Substitutions in a minibinder designed against acyl carrier protein

The starting design is a 94-residue helical minibinder that lays its first and third helices against acyl carrier protein. All structures and binding outcomes described here are computed, not measured.

Target: MNKTIRDLLAKFGALPVAVDQIEDEADLYATGLSSFASVQLMLGIEEAFDIEFPDNLLNRKSFASIAAIERTVGMILDGRKVA

Starting design: SEEVERKAREEARRVIVEMIGVVLRENPPSPENIERLSEEVYERALEELERRAREEIEREGSEEVRRKYPIAFEKLKKARGKIYRLVAFIVLNQ

Modelled complex:
């Protein structure tokens, strides 16, 4: 999961630093993640994990850090397993 | 098949993101125009998907291609509300 998210972030995040320099809990918006880049990243994540973000998770908190993205994707995948 | 449906979802997503970029670049967004811009994104995405479908079917015409685009259109039509939320997210969280 972490590697895939980092690859997507490198592809869509348009960040001014190398993604491998970013700690899992680092604030991505403070690092330079734009709201448009967040949408590109979200759609890339949906494709990579074959998921759809529910409306209540389409917010800044879900994309605030690599760790936040991992938790959000994990919650979506766990909810799908129950269903 | 599952592969055709996955490719259809990917195509719809790709077209949506591209048209968001095009429309918002052409029209500096503000809270006042979120609805208008989201409708323009939706309309342009439908037009772009139609253009891609016409070109790829003419060029290749395989059963996979012919099945992919109707599915992609259905997913795009169902995504109208999602497009609004994505445009709103971008404008309000700049």

Binder residues Val17, Ile20, Leu86, Phe89 and Ile90 cover a nonpolar target patch comprising Phe36, Val39, Met42, Leu43 and Leu58. Alongside, binder Arg9, Arg13, Lys82 and Arg85 meet an acidic rim that includes target Glu46, Asp50 and Asp55. Each variant is made from and compared with the running best, initially this design.

K78G removes a helix 3 lysine with no lasting target contact. It seems not to matter for predicted binding. Gly78 is likewise out of contact, which probably explains the indifference.

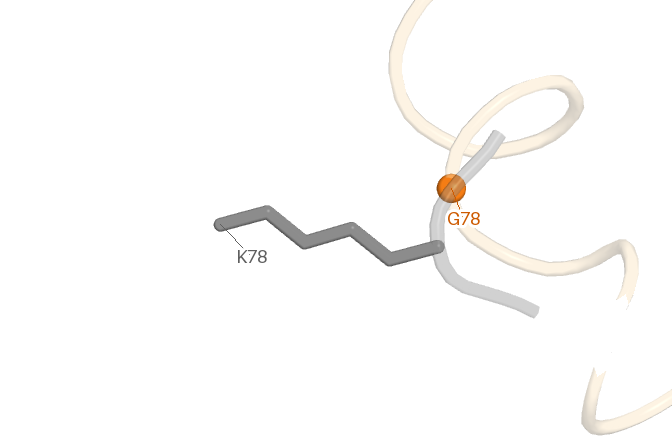
K78G, with no target residue near enough to draw; close-ups show old side chains gray, new ones orange and target residues blue. These views use one predicted model apiece and draw its polar contacts as dashes; only those that persist from model to model count as bonds in the text.

I20Y/F89N/N93E replaces Ile20, on target Phe36; Phe89, among target Ser35, Ser38, Val39, Leu58, Asn59 and Arg60; and Asn93, also on Arg60. What the set does is sharply reduce predicted binding. No reliable pose emerges, though losing the well-embedded ring is a plausible cause.

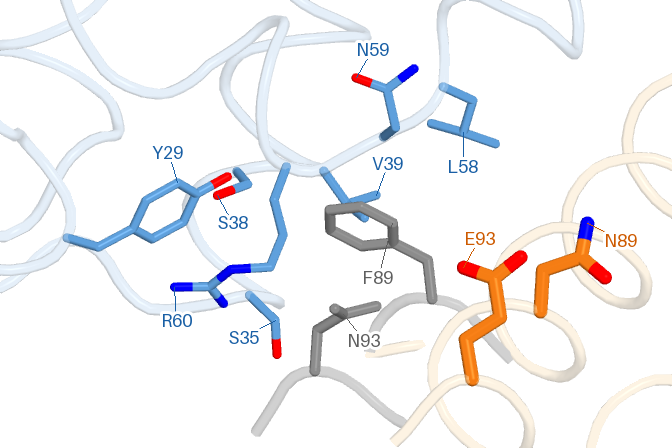
F89N and N93E laid onto the earlier pose, near target Ser38, Val39 and Arg60.

R13M/F89M/I90F alters that ring along with Arg13, paired with target Glu46, and Ile90, on target Ser35, Phe36 and Val39. The prediction, in summary, is a large setback. The binder cannot be placed confidently; lost charge pairing and distorted packing could both contribute.

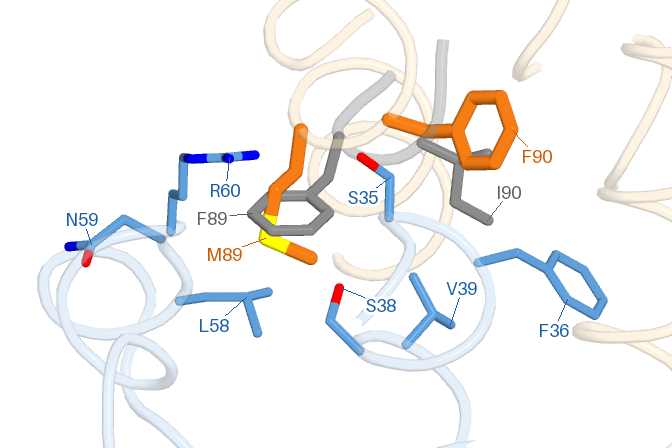
F89M and I90F with target Ser35, Phe36, Val39 and Leu58.

V17M/R85E/I90R changes Ile90 together with Val17, against target Gln40 and Leu43, and Arg85, paired with target Asp55. Taken as a set, it appears to disfavor modelled binding strongly. The pose is uncertain, but an acid facing Asp55 and a charge on the nonpolar patch are both plausibly costly.

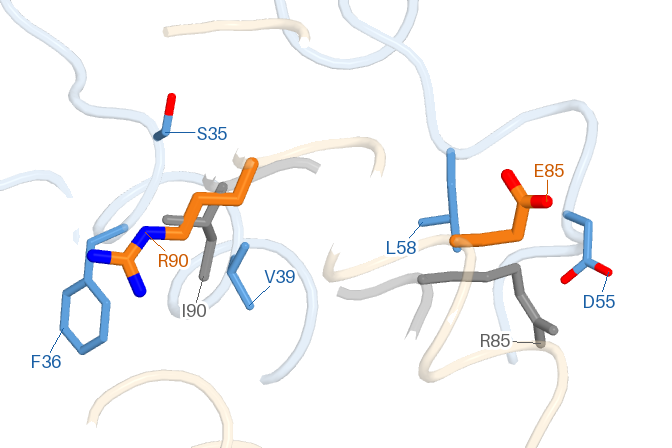
I90R and R85E with target Phe36, Val39 and Asp55.

R9Y/K82I/I90M replaces Ile90 plus Arg9 and Lys82, which form salt bridges to target Asp50 and Glu46, respectively. This seems to hurt predicted binding severely. No dependable complex results, and the removal of positive charges cannot be separated from the packing change.

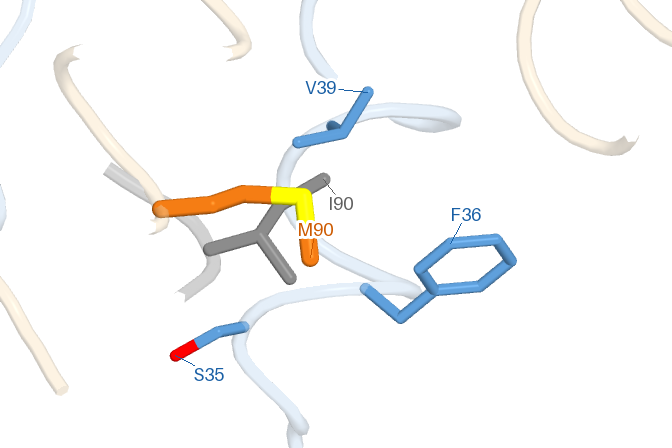
I90M with target Ser35, Phe36 and Val39.

E10R/N93H changes Glu10, close to the like-charged target Glu47, and Asn93, on target Arg60. What it does, basically, is leave predicted binding as it was. Arg10 forms a salt bridge to Glu47 and His93 stays on Arg60; the contacts do not explain why the better charge match yields no gain.

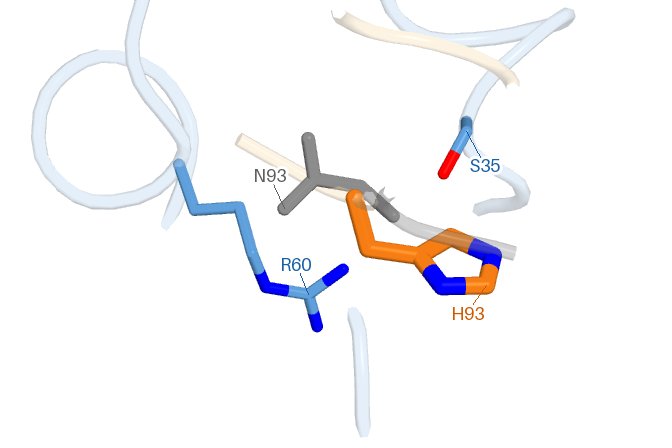
N93H with target Ser35 and Arg60.

I90V trims a methyl group from the side chain touching target Ser35, Phe36 and Val39. Taken on its own, it appears neutral in the prediction. Val90 still meets Phe36 and Val39 and keeps the backbone hydrogen bond to Ser35, suggesting that a smaller branched residue suffices.

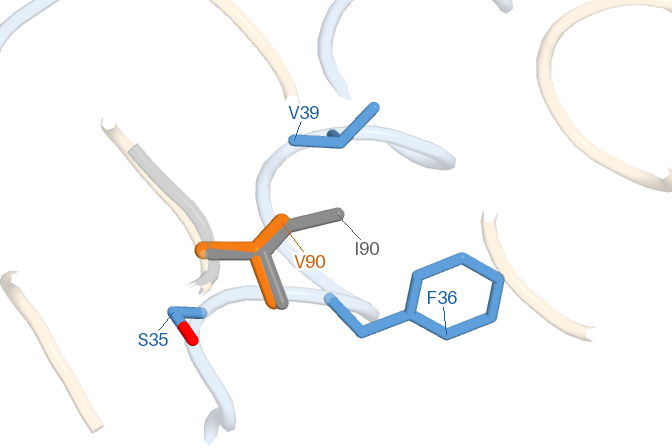
I90V with target Ser35, Phe36 and Val39.

E10I/G21K/F89Y alters Glu10 beside target Glu47, Gly21 grazing target Phe36, and the embedded Phe89. It seems to make little difference to computed binding. Ile10 rests on Glu47 and Lys21 on Phe36, while Tyr89 gains a hydrogen bond to target Tyr29 but loses Leu58, perhaps an even trade.

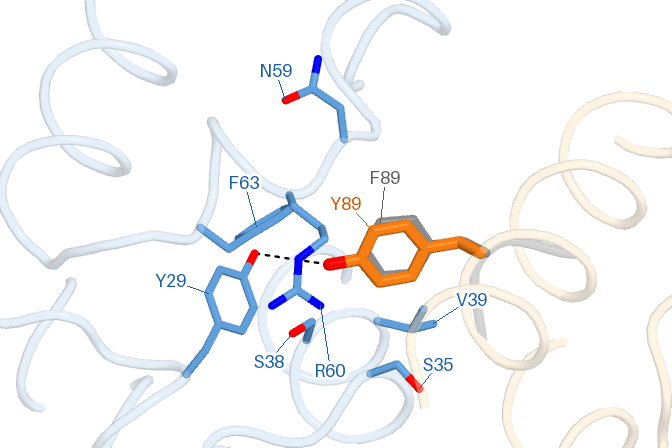
F89Y with target Tyr29, Ser38, Val39 and Asn59.

G21K alone adds a side chain where glycine only brushes target Phe36. Its effect is to leave predicted binding essentially unchanged. Lys21 lies against that ring, a contact probably too peripheral to matter.

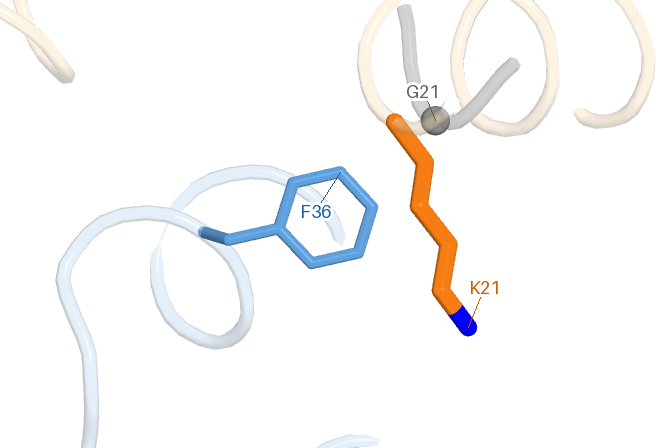
G21K with target Phe36.

L86D/I90R/Q94H replaces Leu86, on target Val39, Met42 and Leu58, its neighbor Ile90, and Gln94, which just reaches target Ser35. In sum, it is a major predicted setback. No trustworthy pose remains, probably because burying charges against a nonpolar surface strips them of water without compensation.

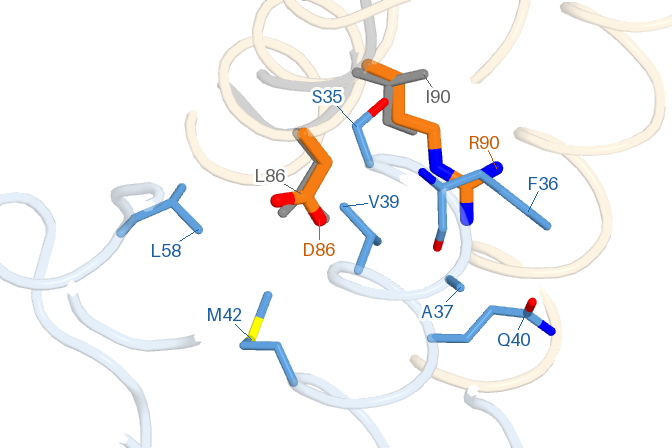
L86D and I90R laid onto the earlier pose, near target Phe36, Val39 and Met42.

R85M/F89W removes the arginine paired with target Asp55 and enlarges the ring beside target Ser35 and Val39. Taken together, these appear to disfavor predicted binding. Met85 only skims Asp55, Trp89 exchanges Ser35, Val39, Leu58 and Arg60 for target Met42 and Phe63, and binder Leu86 loses Leu58. The indole may be too bulky, although its effect is not isolated.

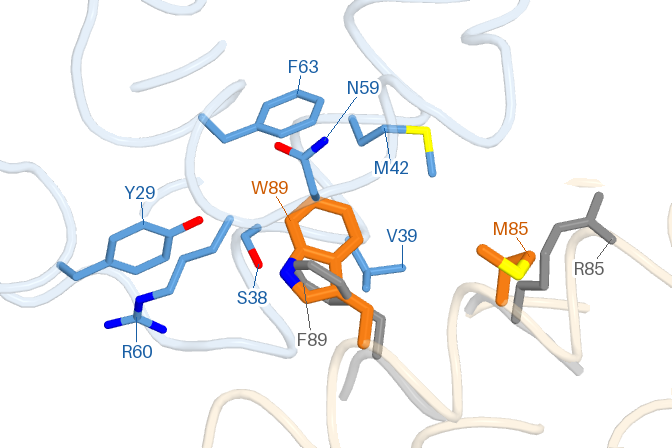
F89W and R85M with target Ser38, Met42, Asn59 and Phe63.

E10Q/V91I neutralizes the glutamate beside target Glu47 and enlarges a valine with no regular target contact. It seems to help predicted binding and replaces the starting design as the running best. Gln10 hydrogen-bonds to Glu47, Ile91 stays out of contact, and binder Arg14 and Lys82 gain salt bridges to target Glu47 and Glu52, respectively. Relieving repulsion is probably not the whole reason, since variants carrying Arg10 or Ile10 gain nothing; the new polar network, or Ile91 indirectly, may contribute.

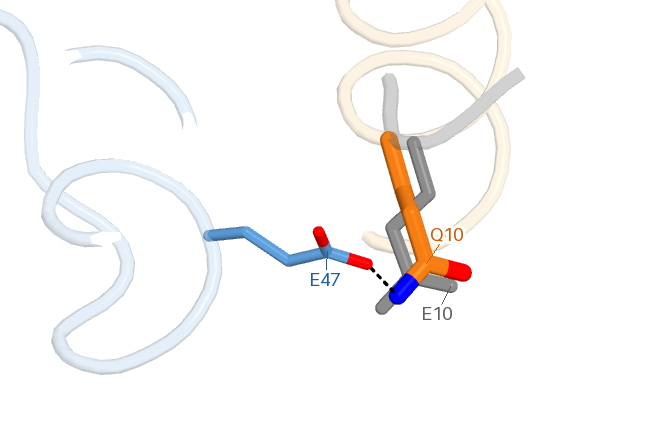
E10Q with target Glu47.

L86V shortens the leucine spanning target Val39, Met42 and Leu58. What this does is reduce predicted binding. Val86 reaches only Val39, suggesting an underfilled interface. Elsewhere, binder Arg14 loses its salt bridge, and the backbone hydrogen bond to target Ser35 shifts from binder Ile90 to Asn93.

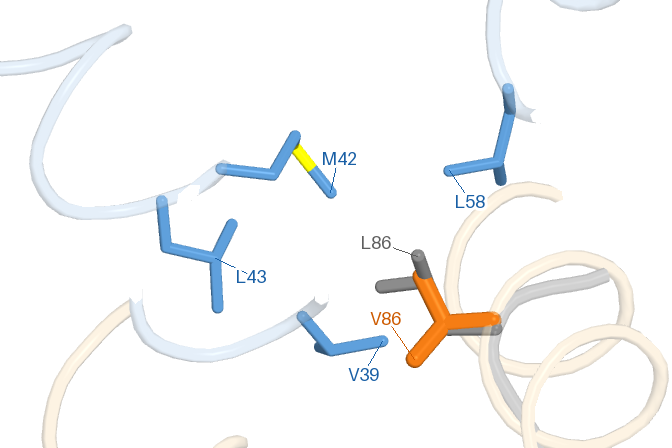
L86V with target Val39, Met42, Leu43 and Leu58.

K82N/R85M/F89M replaces Lys82, paired with target Glu46 and Glu52, Arg85, paired with target Asp55, and the embedded ring. The predicted result amounts to a setback. Asn82 hydrogen-bonds to Asp55, Met85 hardly engages, and Met89 retains only target Asn59. Lost aromatic packing is a likely contributor, possibly alongside the lost charges.

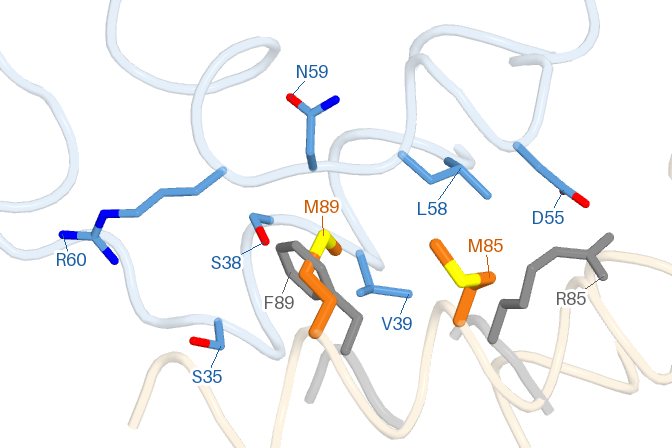
F89M and R85M with target Val39, Asp55, Leu58 and Asn59.

V17Y/K82R/L86F enlarges Val17, on target Gln40 and Leu43; Lys82, by target Glu46 and Glu52; and Leu86, on the nonpolar patch. As a group, these appear to disfavor modelled binding. Yet Tyr17 adds target Phe36 and a hydrogen bond to Gln40, Arg82 keeps its salt bridges and bonds to the target Phe53 backbone, and Phe86 adds Leu43. These contacts do not explain the loss, though the rings may crowd the interface.

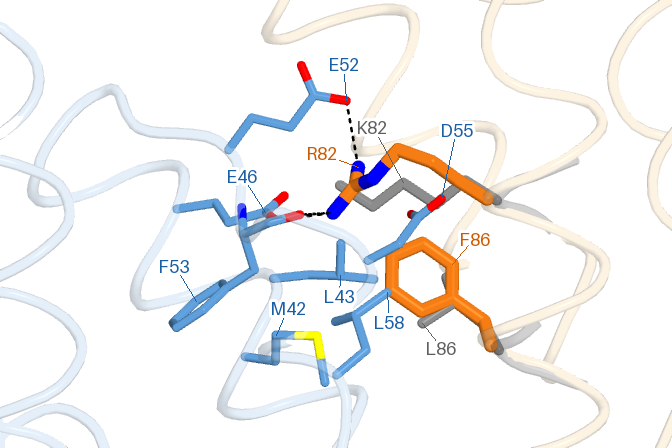
K82R and L86F with target Met42, Leu43, Glu46, Glu52 and Phe53.

R85T puts a short, branched residue in place of the arginine paired with target Asp55. It seems to help predicted binding and is carried forward. Thr85 still touches Asp55, binder Lys82 turns from target Glu46 and Glu52 toward Asp55 and the Phe53 backbone, and binder Arg9 picks up Glu52. Compactness may permit this rearrangement; charge removal alone is a weaker explanation, since the variants containing Met85 fare worse, albeit with other changes.

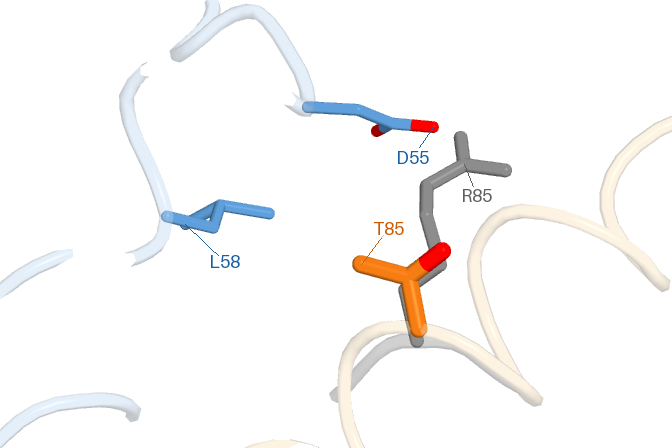
R85T with target Asp55 and Leu58.

M19V/Y42H/K82R changes binder Met19 and Tyr42, neither in sustained target contact, and Lys82, now engaging target Asp55 and the Phe53 backbone. What the combination does is boost predicted binding, making it the running best. Arg82 keeps those contacts and adds target Glu46, while binder Arg13 gains a hydrogen bond to the target Ile51 backbone. Arginine's broad charged group plausibly spans the acidic rim better. However, K82R also occurs in a losing variant, and Val19 and His42, though out of contact, could act through the fold.

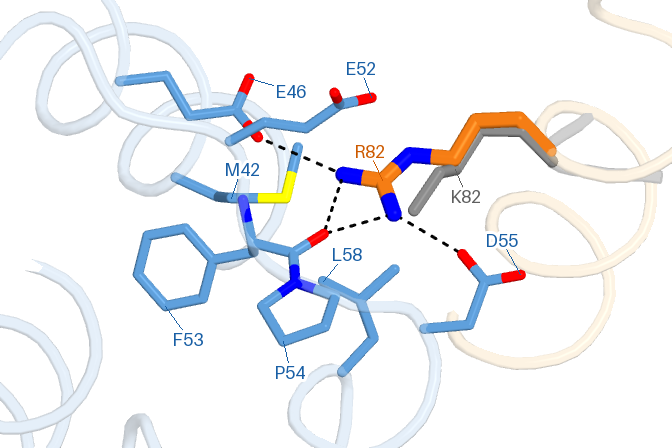
K82R with target Glu46, Phe53 and Asp55.

The overall best design carries E10Q/M19V/Y42H/K82R/R85T/V91I and is predicted to bind far better than the start, with a confidently modelled interface.

Final design: SEEVERKARQEARRVIVEVIGVVLRENPPSPENIERLSEEVHERALEELERRAREEIEREGSEEVRRKYPIAFEKLKKARGRIYTLVAFIILNQ

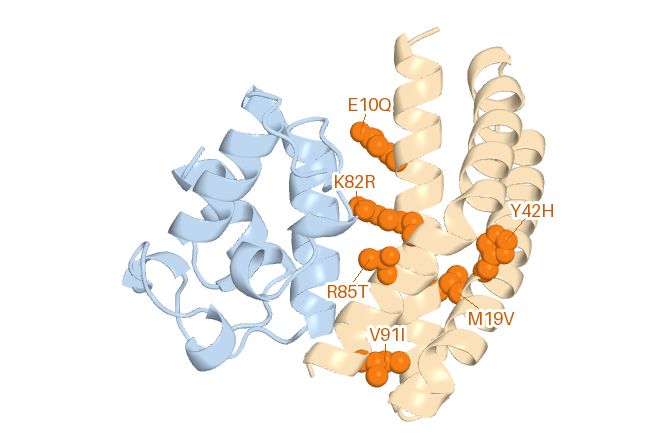
The final complex, with the target pale blue, the binder pale orange and side chains differing from the start as orange spheres.

The predictions favor a closely fitted hydrophobic center on binder helix 3: leucine at 86 against target Val39 and Met42, phenylalanine or perhaps tyrosine at 89 beside target Ser38 and Asn59, and isoleucine or valine at 90 against target Phe36. Binder Val17 and Ile20 complete the patch. Along the acidic rim, they favor keeping binder Arg9, Arg13 and Arg14, with compact threonine at 85 and, on evidence from combined substitutions, glutamine at 10 facing target Glu47 and arginine at 82 bridging target Glu46 and Asp55. They argue against shortening Leu86 and, again from combinations, against charges at 86 or 90, tryptophan or nonaromatic residues at 89, and bulky rings at 17, 86 or 90.